# Shaping a minibinder against Rickettsia protein RP756

The target is RP756, an uncharacterized protein from Rickettsia prowazekii. Its binding site is a helical stretch near the C-terminus of the sequence shown, where hydrophobic side chains lie among polar and charged ones.

Target sequence: MPIVTVTLNNKSFQLYCNNGDEEKVLSLADKLNDKIAEIKLSSPTASFDLLLVMASLNAQAEIAILTEKLYKNGFQNNNHEEEKFAETLTTIASYLENLARKMEK

Starting binder, 94 residues: DSFIEIIAKEIIEFLLNEPSIIVHEPDVYVSEDGSIIDIFVIGEIAGREYESNYRFIEESENTVDVLMRVYAYSPELGGLVLVYPKRVRFRRSN

Structure prediction before any mutation:
């Protein structure tokens, strides 16, 4: 089984892969490293473990969305759920601002 | 408890008790010196899967920045999408 060396956040990892999969693994690692770099721009002090968790969750979300598109979940008409989602985000944001004011005094 | 810890506990408690939010997998990371706390939440709002990160950054004993980043699953746009960035500064007198 061949070994490929990948670089993630300037750290090197040696991975075993199936014969013929070397280029695929390298390409996937490059894409993962790009995502990590992107996350690091907004979270510059994040640990490598946290960067991996965030990148992995982003990858899982992309898989779920691509899977949904393949099965044509034709259901784009319920704006009520999006409004409730936005209201909840506003509620959280308002809570944070109110808490900050309360603690300042 | 330090100011950063007090703030983090209040926000975790709020998220766990807010009726419009279902929390499935909360996780907490604390940096070695305690100056950074990350709360990572996977859950549901209005039947929609969401992920968020609340990063707490201690600027001083009495000043903490809180960065809220919410990611939502979007079937229309493909993927987990950052839908709500928010920064709030906490200060206490002393």
């Amino acid at each position: 089984m061949p070994i490929v060396t990948v670089t993630l956040n300037n750290k090197s990892f040696q991975l075993y892969c199936n014969n013929g999969d070397e280029e695929k693994v390298l390409s996937l690692a490059d894409k993962l490293n790009d995502k990590i770099a992107e996350i690091k721009l907004s979270s510059p002090t994040a640990s490598f473990d946290l960067l991996l968790v965030m990148a992995s969750l982003n990858a899982q979300a992309e898989i779920a969305i691509l899977t949904e598109k393949l099965y044509k979940n034709g259901f784009q008409n319920n704006n009520h759920e999006e409004e409730k989602f936005a209201e909840t985000l506003t509620t959280i944001a308002s809570y944070l601002e109110n808490l900050a004011r309360k603690m300042e005094k | 408890d330090s100011f950063i810890e007090i703030i983090a506990k209040e926000i975790i408690e709020f998220l766990l008790n807010e009726p419009s939010i279902i929390v499935h997998e909360p996780d907490v990371y604390v940096s070695e010196d305690g100056s950074i706390i990350d709360i990572f939440v996977i859950g549901e709002i209005a039947g929609r899967e969401y992920e968020s990160n609340y990063r707490f950054i201690e600027e001083s004993e009495n000043t903490v920045d809180v960065l809220m980043r919410v990611y939502a699953y979007s079937p229309e746009l493909g993927g987990l999408v950052l839908v709500y960035p928010k920064r709030v500064r906490f200060r206490r007198s002393n």

All structures and binding outcomes here are computed, and none comes from an experiment.

The binder initially rests its helix, several strands and nearby loops against the target between K84 and E104. Each mutant is built on, and compared with, the best design so far, called the working design.

## The central patch and the sheet

The first mutant combines G43E and M68W. Binder G43, on strand 2, has no stable target contact, while M68, on strand 4, meets target I92 and L96. With both substitutions, the modelled binder appears to bind slightly more tightly, and this becomes the working design. The pose shifts, W68 also reaches target L89 and A93, and E43 grazes target I92. The broad indole probably covers this hydrophobic patch better, though neither substitution is tested alone.

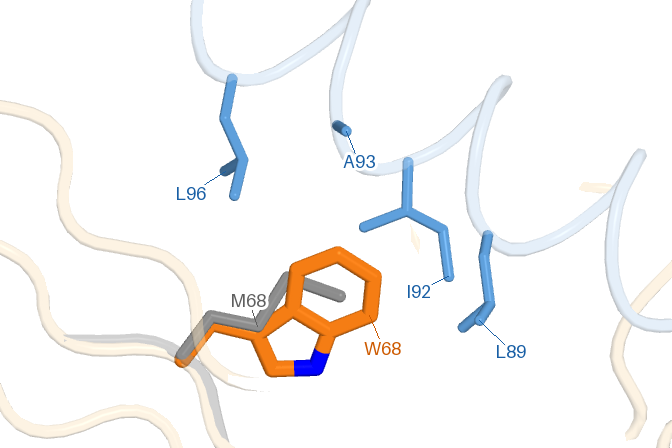
M68W beside target L89, I92, A93 and L96, with the old binder overlaid on the new pose, the old side chain gray, the new one orange and target residues blue. The close-ups each come from a single predicted structure, whose polar contacts are dashed; some don't hold up in repeat predictions, and the text doesn't count them.

Next come S20Y, A72V and F90I. Binder S20 hydrogen-bonds to target T88 from a loop, A72 has no lasting contact, and F90, on strand 5, lies against target L99, A100 and M103. The modelled complex suggests far looser binding, so the mutant is dropped. No reliable pose emerges, but losing the hydrogen bond or the aromatic ring could be responsible.

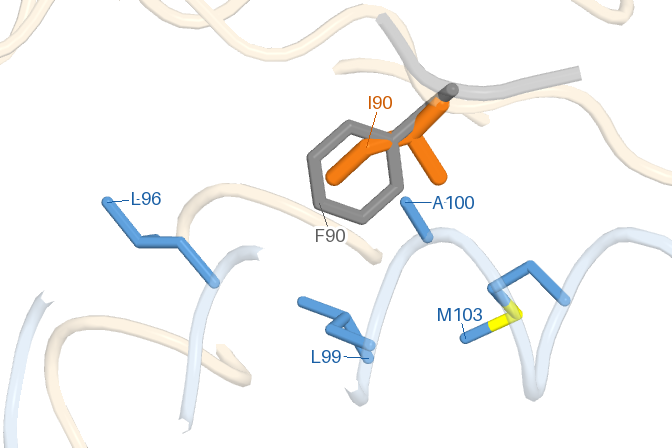
F90I with target L96, L99, A100 and M103.

P26M, I42T and F56L alter strands 1, 2 and 3 at positions lacking stable target contacts. Binding is expected to improve, and all three are carried forward. The new side chains also stay off the target. Elsewhere, binder S20 packs against target T88, and binder Y54 replaces L15 against target I92. These small shifts do not clearly explain the gain.

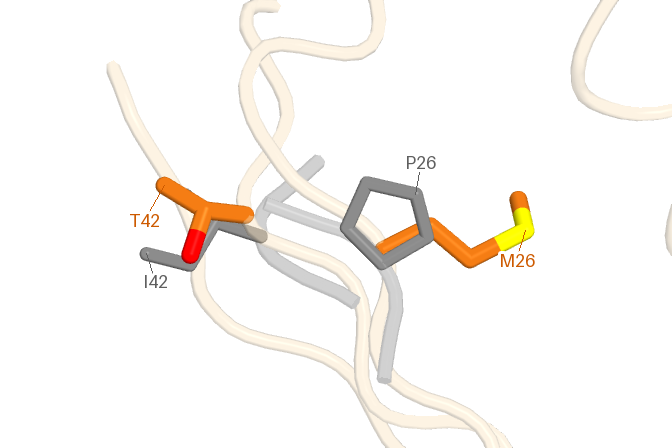
P26M and I42T, with no target residue near enough to show.

E10L, L77Y and F90R follow. Binder E10, in the helix, touches target L99 and makes a backbone hydrogen bond to target Y95. Binder L77 has no steady partner, and F90 covers the patch around target A100. The trio is predicted to reduce affinity sharply and is discarded. Its pose is uncertain, but arginine's charge would plausibly suit that nonpolar patch poorly.

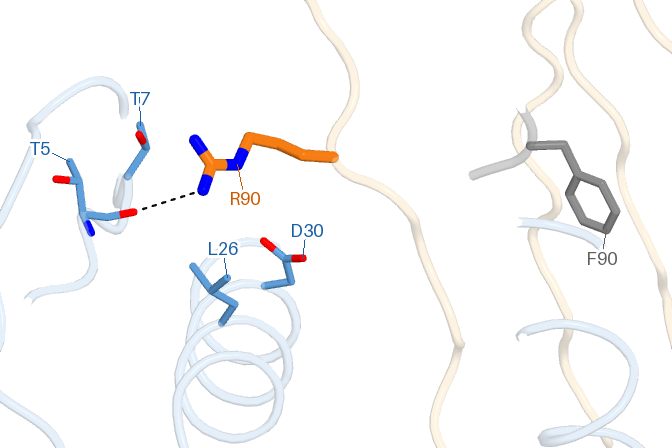
F90R with target T5, T7, L26 and D30, the old binder overlaid on the new pose.

Among E13D, M26L and W68A, only the last replaces a contacting residue, the tryptophan spanning target L89 to L96. The model estimates diminished binding, so the working design stands. Binder A68 merely brushes target L96, and the lost hydrophobic coverage probably outweighs contacts gained elsewhere.

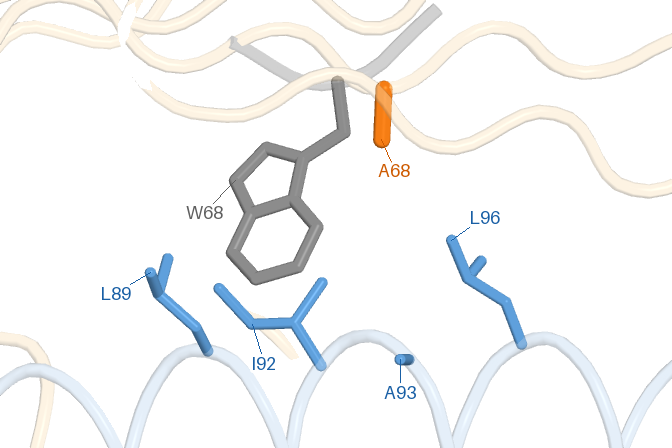
W68A with target L89, I92, A93 and L96.

Another mutant joins E10F, W68K and V83S. The old residues meet, respectively, target Y95 and L99, the central patch, and, lightly, target Y71 and F85. Modelled with the target, it seems a much weaker binder and is set aside. There is no trustworthy pose, though placing lysine against the hydrophobic centre is a likely liability.

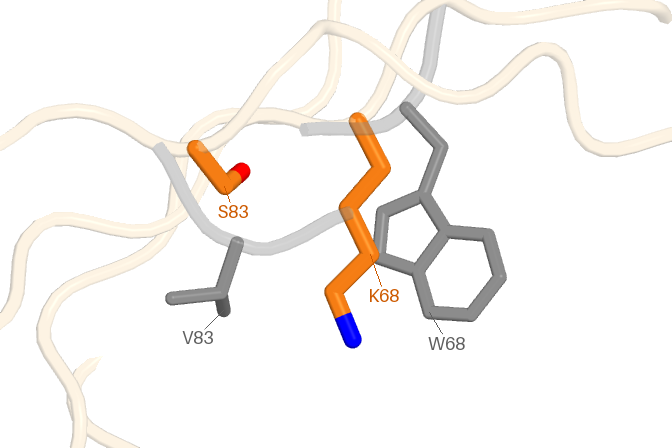
W68K and V83S, the old binder overlaid on the new pose, with no target residue close enough to draw.

I11M, L77W and Y84I change a helix residue touching target L96, a loop residue without steady contacts, and a strand 5 residue touching target L89. With these, the binder is predicted to hold much less tightly, and none is kept. The complex cannot be placed reliably, so contacts offer no explanation.

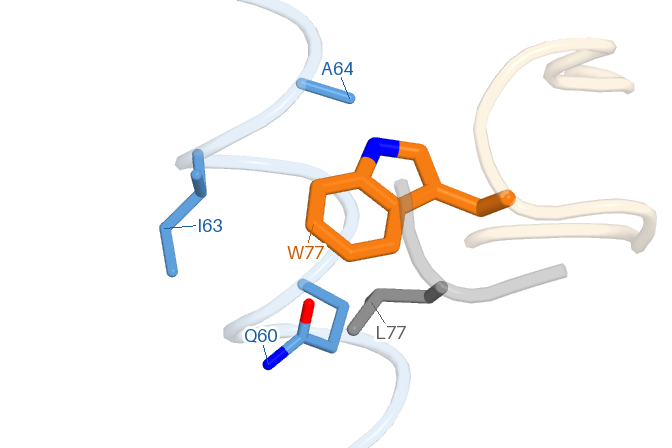
L77W with target Q60, I63 and A64, the old binder overlaid on the new pose.

## The flank around target F85 and T88

S20L and V83K replace the binder's hydrogen-bond partner for target T88 and its light contact with target Y71 and F85. The modelled complex suggests looser binding, and the pair is dropped. Binder L20 lies against target E87, T88 and T91, while K83 meets target F85. Leucine cannot supply serine's hydroxyl, which may matter more than the extra packing.

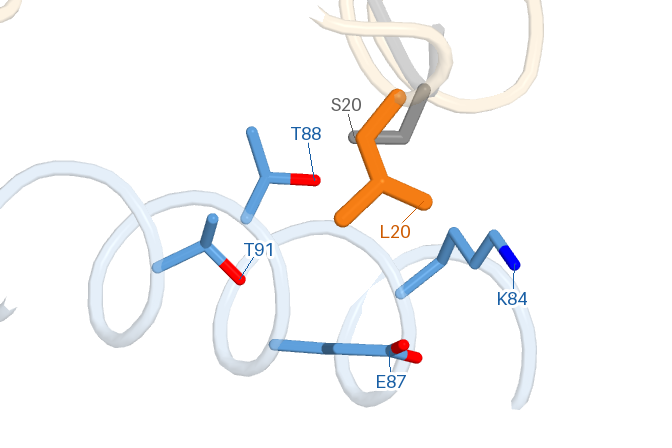
S20L with target K84, E87, T88 and T91.

R48H and Y84V alter binder residues that now rest on target F75 and L89, respectively. Binding is expected to suffer slightly, leaving the working design in place. Binder H48 hydrogen-bonds to target N77 and E81, and V84 still touches target L89. The new bonds may not repay the lost contact with target F75, or valine may offer too little surface.

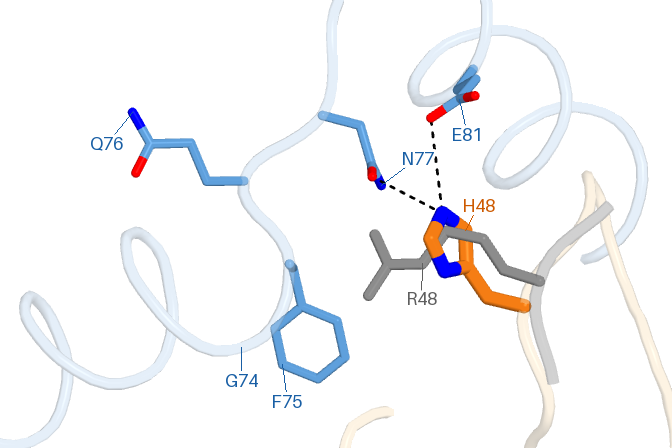
R48H with target G74, F75, Q76, N77 and E81.

## The binder helix and strand 5

I6E, E10D and F14H all fall in the binder helix. I6 grazes target M103, E10 meets target Y95 and L99, and F14 lies across target I92 and Y95. The set is predicted to reduce affinity and is not retained. E6 still grazes target M103 and D10 adds a hydrogen bond to target Y95, but binder H14 and Y54 both lack contact with target I92. Thinner hydrophobic cover there is a plausible cause.

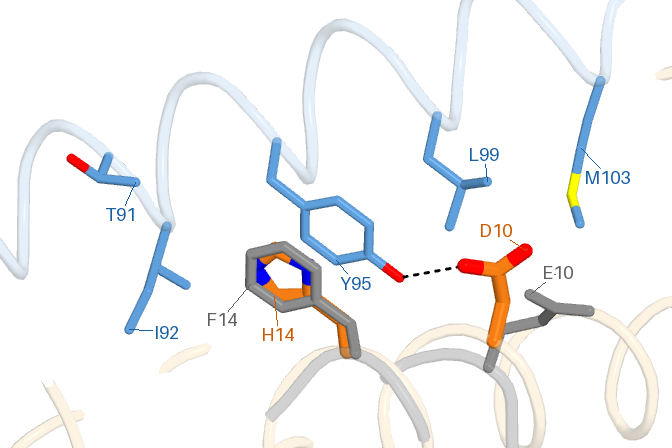
E10D and F14H with target T91, I92, Y95, L99 and M103.

E18Q, L82T and K86D come next. Binder E18 and L82 skim target T91 and T67, respectively, while K86 touches target A93 and forms a salt bridge with target E97. The model estimates weaker binding, so the mutant is discarded. Q18 keeps its light contact, T82 loses its own, and D86 puts negative charge beside target E97. Turning attraction into repulsion is the likeliest reason.

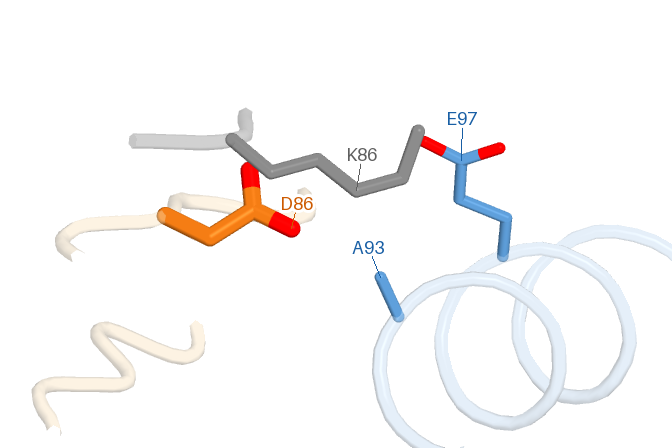
K86D with target A93 and E97.

W68H, V83L and F90W change the binder's contacts with the central patch, target Y71 and F85, and the patch around target A100. In the model, this mutant seems a far weaker binder and goes no further. No dependable pose is found. Histidine may be too polar for the centre, or tryptophan too bulky at binder position 90.

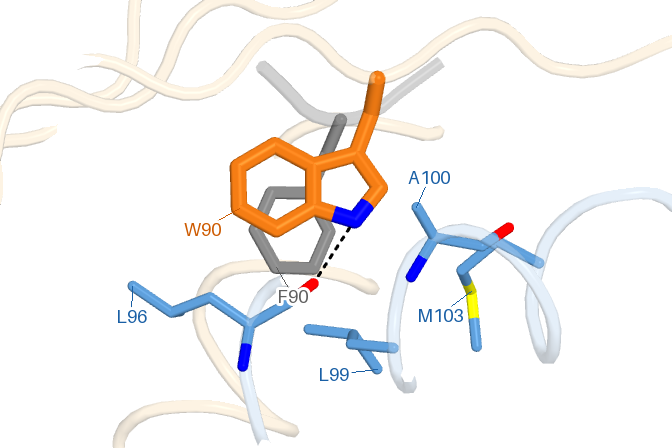
F90W with target L96, L99, A100 and M103.

The next mutant carries E10P, Y29E and Y84F. Binder E10 contacts target Y95 and L99, Y29 has no stable partner, and Y84 touches target L89. The modelled binder appears to bind more tightly and becomes the working design. P10 and F84 preserve the old contacts, and binder F14 additionally reaches target T91. Proline might subtly reshape the helix, but the contacts leave the gain largely unexplained.

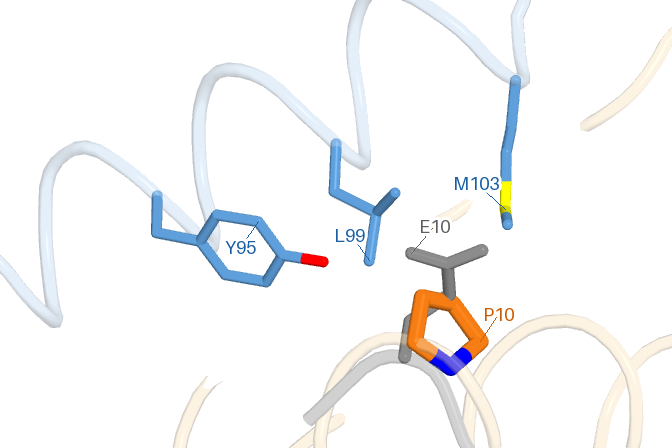
E10P with target Y95, L99 and M103.

## The centre and its rim

P10D, I21P and W68F replace binder residues facing, in turn, target Y95 and L99, target T88 and I92, and the central patch. The modelled complex suggests essentially unchanged binding, so the working design stays. D10 adds a hydrogen bond to target Y95, P21 keeps the loop's contacts, and F68 reaches only target I92 and L96. Added contacts may offset the smaller ring.

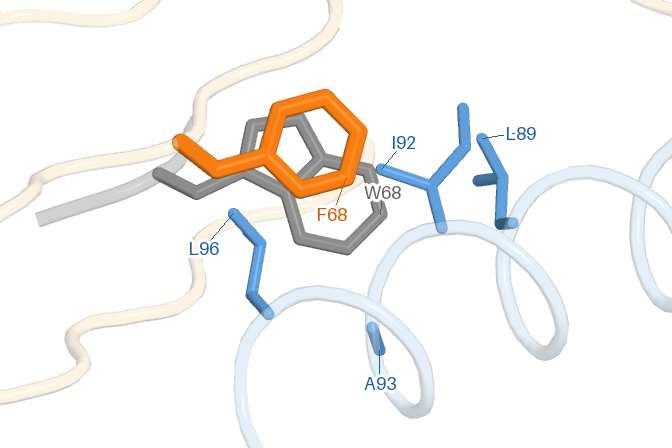
W68F with target L89, I92, A93 and L96.

S20G, R48K and V83I alter binder residues that now hydrogen-bond to target T88, hydrogen-bond to the backbone of target G74, and rest on target Y71. Binding is expected to be slightly compromised, and the mutant is dropped. G20 and K48 only graze target T88 and E81, respectively, while I83 meets target F85. Binder R91 also loses its backbone bond to target E104. The missing hydrogen bonds probably contribute.

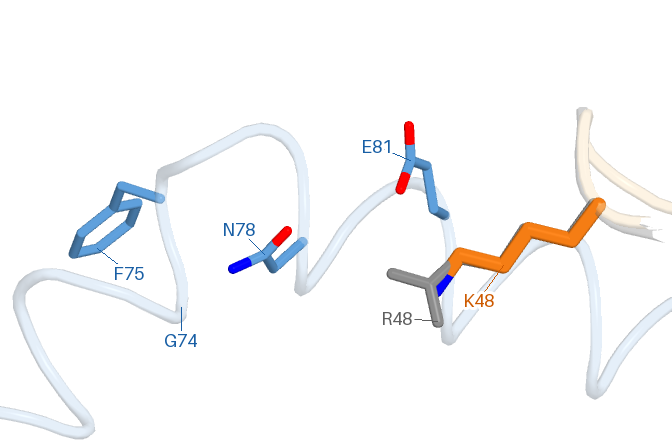
R48K with target G74, F75, N78 and E81.

## The whole interface

The best design overall carries E10P, P26M, Y29E, I42T, G43E, F56L, M68W and Y84F. It is predicted to bind far better than the starting binder, with moderate confidence in the modelled interface.

Final sequence: DSFIEIIAKPIIEFLLNEPSIIVHEMDVEVSEDGSIIDIFVTEEIAGREYESNYRLIEESENTVDVLWRVYAYSPELGGLVLVFPKRVRFRRSN

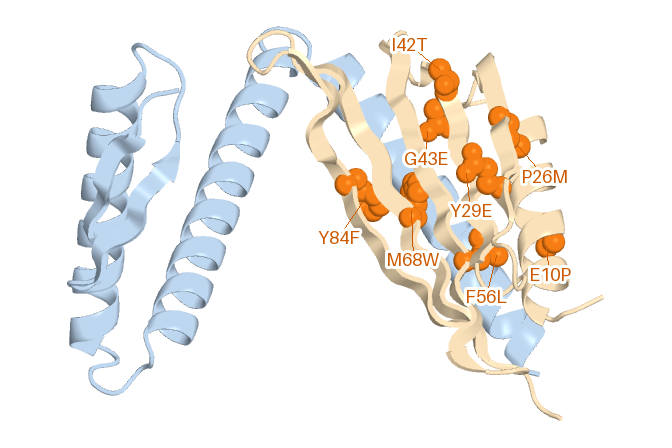
The final complex, with the target pale blue, the binder pale orange and side chains that differ from the start as orange spheres.

The predictions favor broad hydrophobic coverage of the target helix. That means a large aromatic at binder position 68 over target I92 and L96, and phenylalanines at binder positions 14, 84 and 90, facing target Y95, L89 and M103, respectively. Binder F3, I7, I11, I21, I45 and V88 extend this surface. Around it, the predictions favor serine at binder position 20 for target T88, arginine at 48 for the backbone of target G74, and lysine at 86 for target E97.

They disfavor small or polar residues at binder position 68, negative charge at 86, and replacing F14, S20 or F90. Because every mutant combines substitutions, each of these single-position preferences remains an inference.